Redesigning a minibinder for a Helicobacter YwqK family antitoxin

The target is a YwqK family antitoxin from a Helicobacter toxin-antitoxin system, or possibly one domain of it.

Target sequence: MGFKKVKSKNAILSMILCSAASFSLLHADNLKECESEEDKKAGCIEKVYDDNGNLTMERPYKNGVLHGIGKMYYGSGILEAEMPVKNGKVEDIYKRYYESGSLSAEKAFKNGKAEGIGKQYYEDGNLGYEIPFKNDKREGVAKVYYPNGDIFAEIPYTNDKINGIVKFYDKGKKLVW

Starting minibinder sequence: MKEHIELIKKAAKEQGVPSDVIDELMKEAVKLTGGEDREEVLLSFLINLYAKGISRKVVIKVYQEVVKNAN

The two are predicted to dock like this:
């Protein structure tokens, strides 16, 4: 019964994560599950399950608010998204993944607002598009790529709206309209 | 509110993209972007069309139709 409660592959991974070499990962995995509001003040992780019993979300708390890296899962158990939160606000790089496990999108945030470059990737890992954001709004030239990495389009944004000439490329030389 | 999704799908249908391909690729685009912002949905849908083998000319025409009809 004790061996059955410690699943062999998960237990081995947990023990590896508890090593001194994995100290930063240990901090992330060492949060107790939330059982009370007192736990949310001290630091805990809330696990959310669907009606079939599959884990769908992990929500870390500290000081009574969301704090840490939130995680979302596909029904298959594959990681779907990582949402870093500081003091209740999205911060740093929000990431999404294809069900194959490859990175599908990332978007930079500051104080809960998009700030920096948002990117989407093809499933093979090549860049699909990048969009500059400032204060939650598209601001600057978005770039769209063919799967081979050649530029397909440049789209000028100001305040979330196209403002200027959209340029299309064929093999990186001529505008195709 | 999903008017922009229907606009994009209509533009692709008018350019000869099969409806089952449109529905599949739009579902993926909405999943990746959240579905609320027209520009993000449109761009995600366009790269999905191209990745599926839809020609550059069709992809550009879909973009042009959506941008014209948004005004």
């Amino acid at each position: 019964m004790g061996f059955k409660k410690v699943k062999s592959k998960n237990a081995i991974l947990s023990m590896i994560l508890c090593s001194a070499a994995s100290f930063s990962l240990l901090h992330a995995d060492n949060l107790k599950e939330c059982e009370s509001e007192e736990d949310k003040k001290a630091g805990c992780i809330e696990k959310v399950y669907d009606d079939n019993g599959n884990l769908t979300m992990e929500r870390p708390y500290k000081n009574g608010v969301l704090h840490g890296i939130g995680k979302m899962y596909y029904g298959s158990g594959i990681l779907e998204a990582e949402m870093p939160v500081k003091n209740g606000k999205v911060e740093d790089i929000y990431k999404r993944y294809y069900e194959s496990g490859s990175l599908s999108a990332e978007k930079a945030f500051k104080n809960g607002k998009a700030e920096g470059i948002g990117k989407q990737y093809y499933e093979d890992g090549n860049l699909g598009y990048e969009i500059p954001f400032k204060n939650d709004k598209r601001e600057g030239v978005a770039k769209v790529y063919y799967p081979n990495g050649d530029i397909f389009a440049e789209i000028p944004y100001t305040n979330d709206k196209i403002n200027g000439i959209v340029k299309f490329y064929d093999k990186g030389k001529k505008l195709v309209w | 509110m999903k008017e922009h999704i229907e606009l994009i799908k209509k533009a692709a249908k008018e350019q000869g993209v099969p409806s089952d391909v449109i529905d599949e690729l739009m579902k993926e685009a909405v999943k990746l972007t959240g579905g609320e912002d027209r520009e993000e949905v449109l761009l995600s849908f366009l790269i999905n069309l191209y990745a599926k083998g839809i020609s550059r000319k069709v992809v550009i025409k879909v973009y042009q139709e959506v941008v014209k009809n948004a005004n």

All structures and binding effects here come from computation rather than measurement.

Step 1 puts isoleucine in place of the binder's Glu40 and tryptophan in place of Tyr50, both on helix 3, and histidine in place of Tyr63 on helix 4. Glu40 forms a salt bridge with target Lys107, Tyr50 rests on target Tyr146 and Pro147, and Tyr63 covers target Ile155, Val166 and Phe168. Predicted binding is weaker, so the starting design remains the incumbent, the best so far. No reliable bound structure emerges. Losing a charge pair could matter, but the substitutions cannot be judged separately.

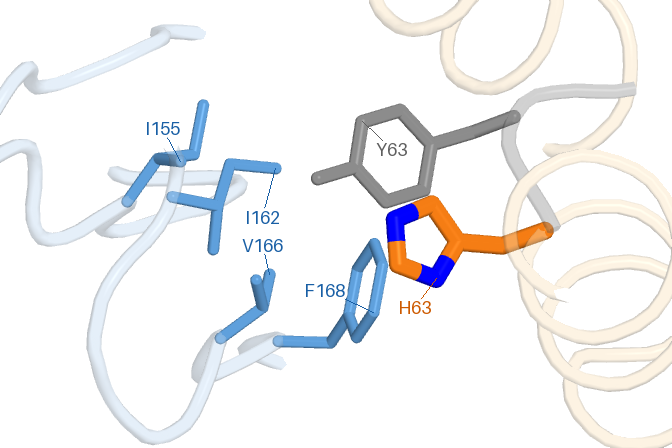
Histidine in place of Tyr63 near target Ile155, Val166 and Phe168, with the old side chain gray, the new one orange and target residues blue. Only one of the repeated predictions is pictured each time, with dashes for its possible hydrogen bonds; a bond that most other predictions lack is treated as absent in the text.

Step 2 tries histidine in place of Ser44, a helix 3 residue that hydrogen bonds to target Gln120. The variant scores below the incumbent and is dropped. Its placement on the target is uncertain, though a ring may simply be too bulky where serine's small hydroxyl fits.

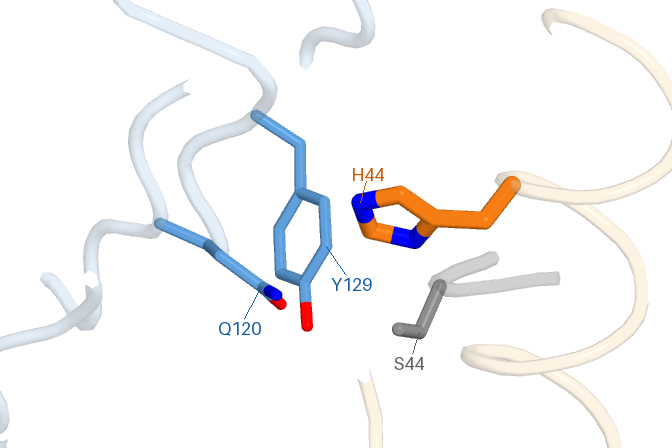
Histidine in place of Ser44, with target Gln120 and Tyr129.

Step 3 introduces arginine in place of Asn48, which only grazes target Gln120 from helix 3. The substitution is predicted to be beneficial, and this design becomes the incumbent. Arg48 hydrogen bonds to target Tyr98 and Gln120, probably because its longer side chain reaches partners that asparagine cannot. Elsewhere, binder Val67 meets target Ile162, while binder Leu43 leaves target Ile155.

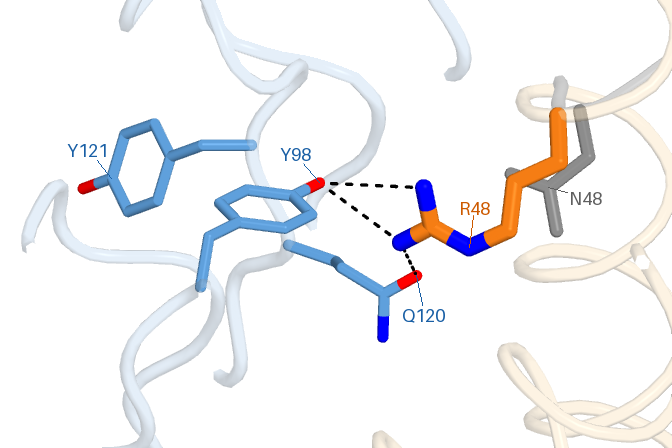
Arginine in place of Asn48, with target Tyr98, Gln120 and Tyr121.

Step 4 puts valine in place of Ile60, on helix 4 against target Phe152 and Phe168. The change is predicted to be neutral and is not kept. Valine touches the same rings, and binder Leu43 regains target Ile155. Isoleucine's extra carbon appears dispensable.

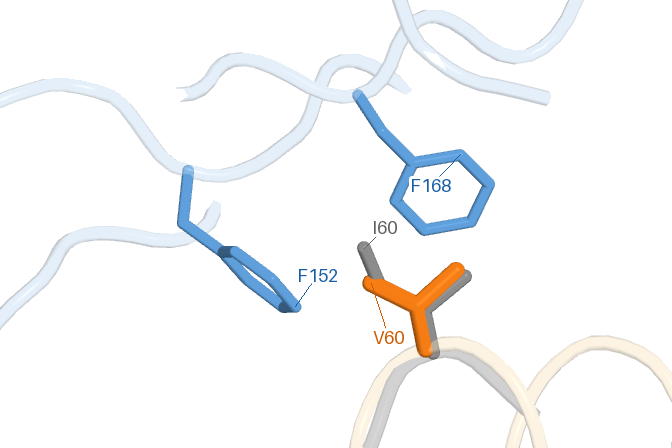
Valine in place of Ile60, beside target Phe152 and Phe168.

Step 5 combines phenylalanine in place of His4, arginine in place of Lys31 and, again, valine in place of Ile60. His4, on helix 1, has no lasting contact with the target. Lys31, on helix 2, lies against target Tyr74 and makes a backbone hydrogen bond with target Arg96. Predicted binding is stronger, and all three substitutions carry forward.

Arg31 keeps those contacts and adds a salt bridge to target Glu80. Phe4 finds no steady partner, and Val60 stays on the target's Phe152 and Phe168. Binder Leu32 trades packing against target Gln120 for a backbone hydrogen bond, and binder Ile47 loses target Tyr129. The new salt bridge is a plausible source of the gain, but Arg31 is never tested alone.

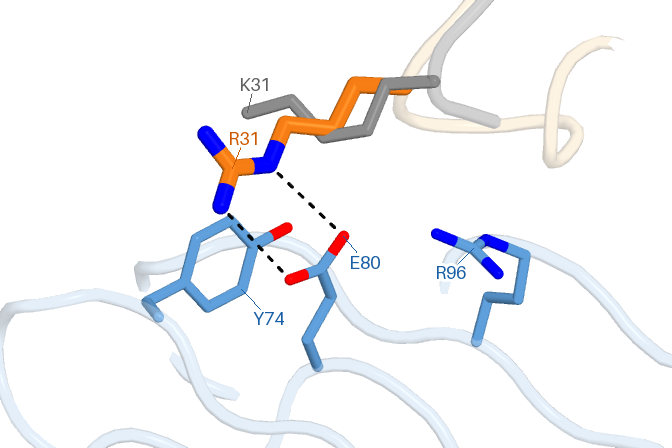
Arginine in place of Lys31, with target Tyr74, Glu80 and Arg96.

Step 6 places leucine in place of Asp37, a binder loop residue that forms a salt bridge with target Arg138. This is predicted to destabilize the complex greatly, and Asp37 stays. Leucine settles against target Phe133, while binder Val67 loses target Ile162. A new hydrophobic contact seems poor compensation for taking away the arginine's charge partner.

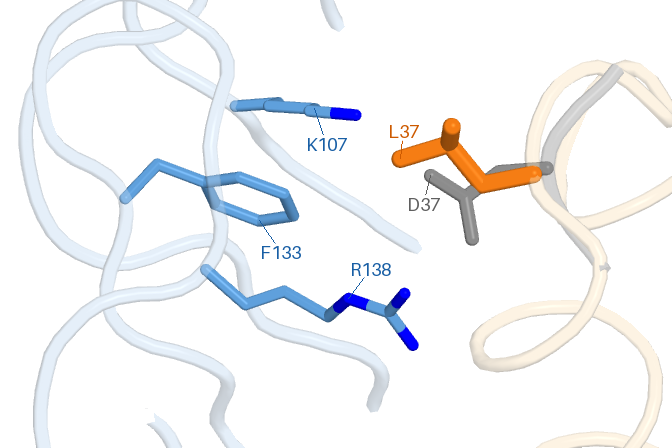
Leucine in place of Asp37, with target Lys107, Phe133 and Arg138.

Step 7 tests methionine in place of Arg56 on helix 4. The arginine hydrogen bonds to target Tyr146 and forms a salt bridge with target Asp170. The variant scores far below the incumbent. Methionine lies against target Tyr146, Phe152 and Phe168, but the polar links disappear. Binder Leu43 picks up target Ile155, while Val60 and Val67 lose the target's Phe152 and Ile162, respectively. Even among aromatic rings, this position appears to need its charged tip.

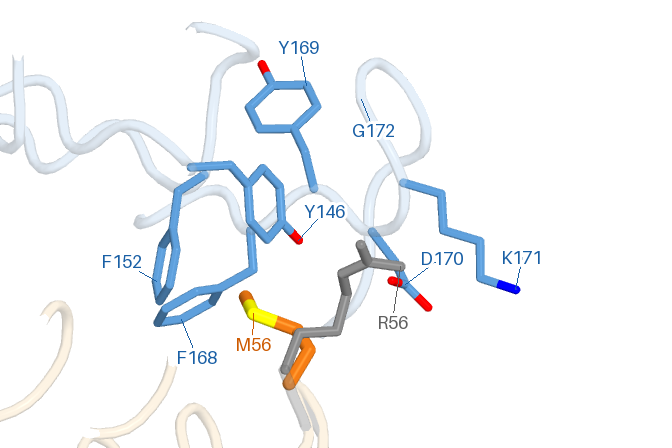
Methionine in place of Arg56, with target Tyr146, Phe152, Phe168 and Asp170.

Step 8 puts phenylalanine in place of both Leu32 and Ser44, and glutamine in place of Ala51. On helix 2, Leu32 touches target Tyr98 and makes its backbone hydrogen bond with target Gln120. On helix 3, Ser44 also bonds to Gln120, and Ala51 sits against target Tyr122. Predicted binding is much weaker, and the incumbent stands. The model gives no dependable arrangement of the complex. Since each side chain grows, crowding is a reasonable guess, with no single culprit identifiable.

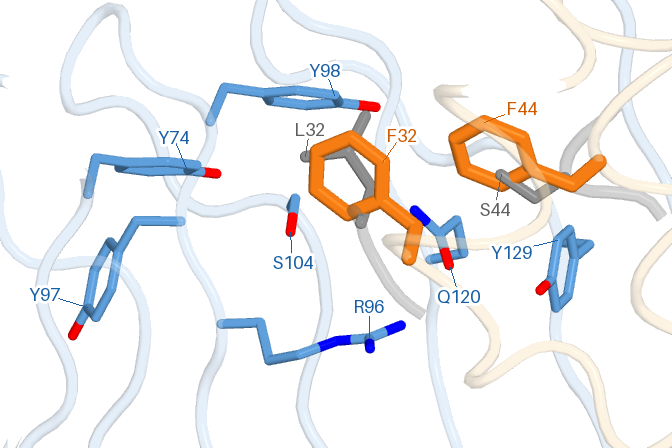
Phenylalanine in place of Leu32 and Ser44, with target Arg96, Tyr98, Gln120 and Tyr129.

Step 9 brings alanine in place of both Leu32 and Leu43, with leucine in place of Val60. Leu32 adjoins target Tyr98, Leu43 reaches from helix 3 to target Tyr129, Ile131 and Val144, and Val60 meets target Phe152 and Phe168. The combination is predicted to be strongly deleterious and is discarded. Here too the binder cannot be placed with confidence. Trimming the leucines probably removes useful hydrophobic surface, although Leu60 may contribute to the loss.

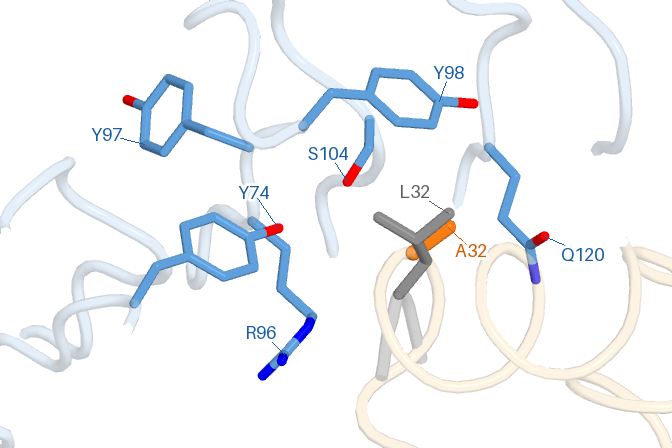
Alanine in place of Leu32, with target Arg96, Tyr98 and Gln120.

Step 10 uses tyrosine in place of Ser55 in a loop, plus aspartate in place of Lys57 and threonine in place of Val60 on helix 4. Of these, only Val60 consistently touches the target, at Phe152 and Phe168. The design scores below the incumbent. Tyr55 and Asp57 form no steady contacts, and Thr60 merely brushes target Trp177. Binder Ile47 gains packing with target Gln120 and Tyr129, while Arg31 and Leu43 lose packing with the target's Glu80 and Val144, respectively. Threonine's hydroxyl may suit the aromatic patch poorly, but the other substitutions, including a charge reversal, could also matter.

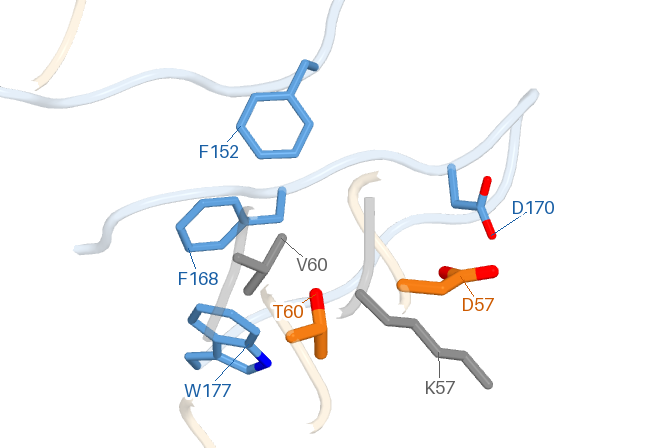
Threonine in place of Val60 and aspartate in place of Lys57, with target Phe152, Phe168, Asp170 and Trp177.

Step 11 sets glutamine in place of Gly16, a loop residue with no stable target contact, and phenylalanine in place of both Leu43 and Arg56. Leu43 rests on target Tyr129, Ile131 and Val144, while Arg56 holds target Tyr146 and Asp170. Predicted binding is far weaker, so none is kept. The binder shifts, bringing Phe43 against target Val144, Ile155, Val166 and Phe168, and Phe56 against target Phe152 and the Phe168 to Asp170 stretch. Gln16 remains unengaged. The salt bridges to target Asp170 and Glu80 are gone, which may outweigh the added aromatic packing.

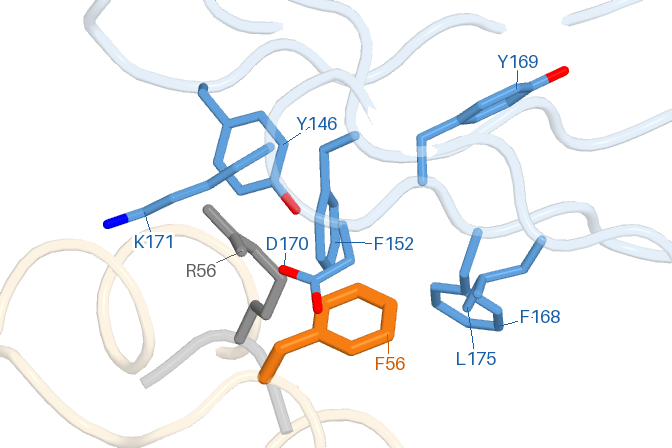
Phenylalanine in place of Arg56, with target Tyr146, Phe152, Phe168 and Asp170.

Step 12 isolates phenylalanine in place of Leu43, over target Tyr129, Ile131 and Val144. It is predicted to destabilize the complex, and leucine stays. The ring retains those neighbors and reaches target Ile155, but binder Tyr63 loses that same residue. The larger side chain may be competing with another part of the binder for space.

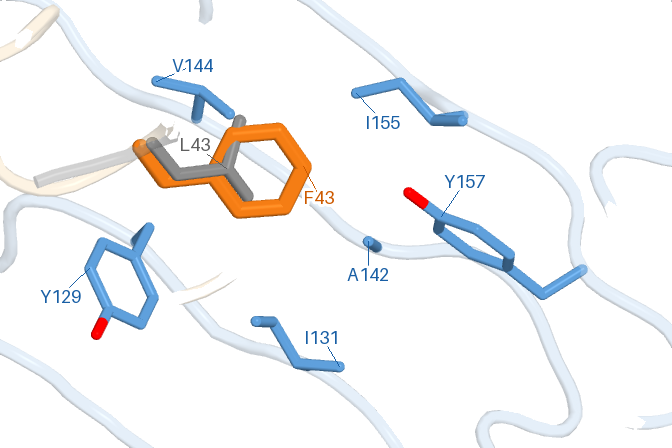
Phenylalanine in place of Leu43, with target Tyr129, Ile131, Val144 and Ile155.

Step 13 puts leucine in place of Glu39, valine in place of Tyr50 and phenylalanine in place of Ser55. On helix 3, Glu39 lies against target Arg138 and Tyr157, and Tyr50 now spans target Tyr146, Pro147 and Phe152. Ser55 has no regular partner. The result scores far below the incumbent. Leu39 keeps its neighbors, Val50 retains only Pro147, and Phe55 makes no steady contact. The binder also shifts, and its Arg56 loses packing against target Asp170. Removing a negative charge beside Arg138 and shortening residue 50 are both possible causes.

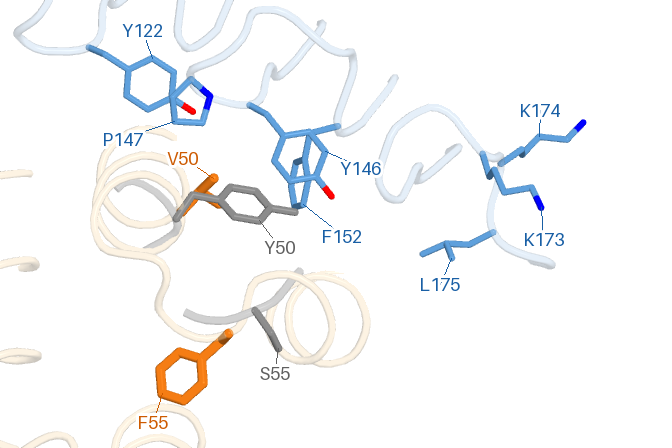
Valine in place of Tyr50 and phenylalanine in place of Ser55, with target Tyr146, Pro147 and Phe152.

Step 14 tries leucine in place of Tyr50, against target Tyr146, Pro147 and Phe152. Predicted binding is much stronger, making this the new incumbent. Leucine touches the same residues, and binder Ile47 regains target Tyr129. These contacts hardly explain so large a gain. Perhaps a compact nonpolar side chain lets helix 3 seat better while still spanning the patch.

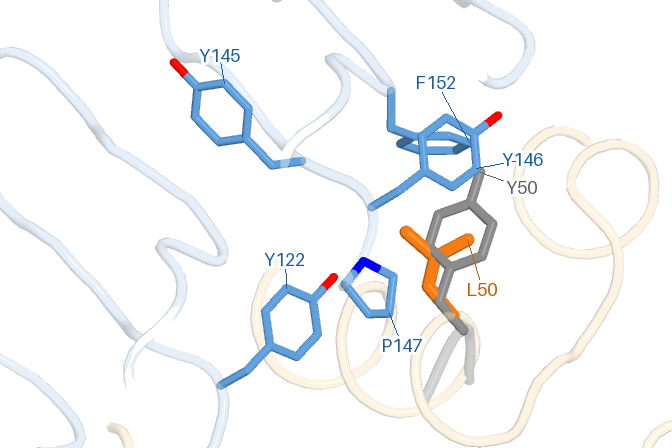
Leucine in place of Tyr50, with target Tyr146, Pro147 and Phe152.

Step 15 tests methionine in place of Leu50 on that same patch. The variant scores about level with the incumbent, so leucine is retained. Methionine also reaches target Tyr146, Pro147 and Phe152, although binder Arg56 loses touch with target Val176. Either medium-sized hydrophobic side chain seems to fit.

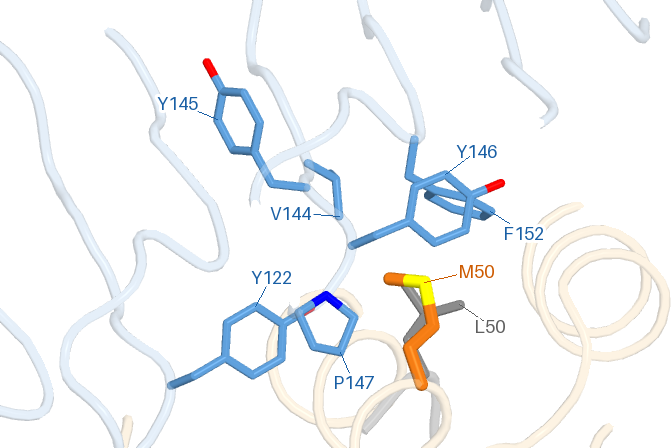
Methionine in place of Leu50, with target Tyr146, Pro147 and Phe152.

The best design overall comes from step 14 and carries Phe4, Arg31, Arg48, Leu50 and Val60. Its predicted binding is far stronger than the starting design's, and its interface is modelled with confidence.

Final sequence: MKEFIELIKKAAKEQGVPSDVIDELMKEAVRLTGGEDREEVLLSFLIRLLAKGISRKVVVKVYQEVVKNAN

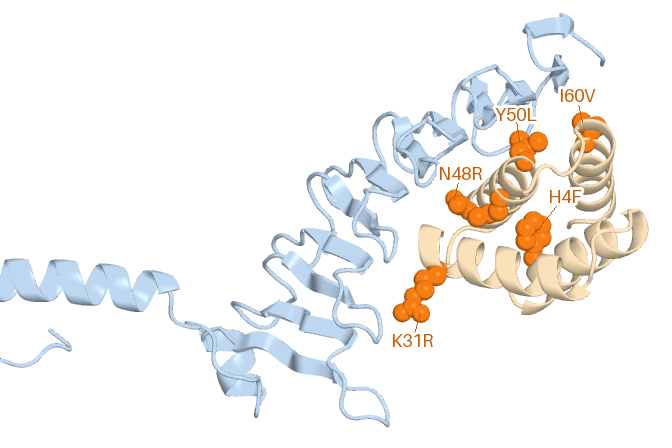
The whole final complex, with the target pale blue, the binder pale orange and side chains that differ from the start as orange spheres.

For this target, the predictions favor a binder that lays moderately sized hydrophobic side chains across strands and loops rich in aromatic residues. On binder helix 3, that means leucine at 43 over target Tyr129, Ile131 and Val144, with Ile47 alongside, and leucine or methionine at 50 against target Tyr146, Pro147 and Phe152. On helix 4, valine or isoleucine at 60 suits target Phe152 and Phe168, next to the binder's Tyr63.

Around that core, the predictions favor matched polar partners. The clearest cases are binder Asp37 with target Arg138, binder Arg56 with target Asp170, and binder Arg48 with target Tyr98 and Gln120. A small hydrogen-bonding residue appears to suit position 44. The salt bridges from binder Arg31 to target Glu80 and from binder Glu40 to target Lys107 fit the pattern, though neither is tested alone. The predictions argue against trading salt bridges for hydrophobic contacts and against putting rings at 43 or 44, and they prefer leucine to tyrosine at 50.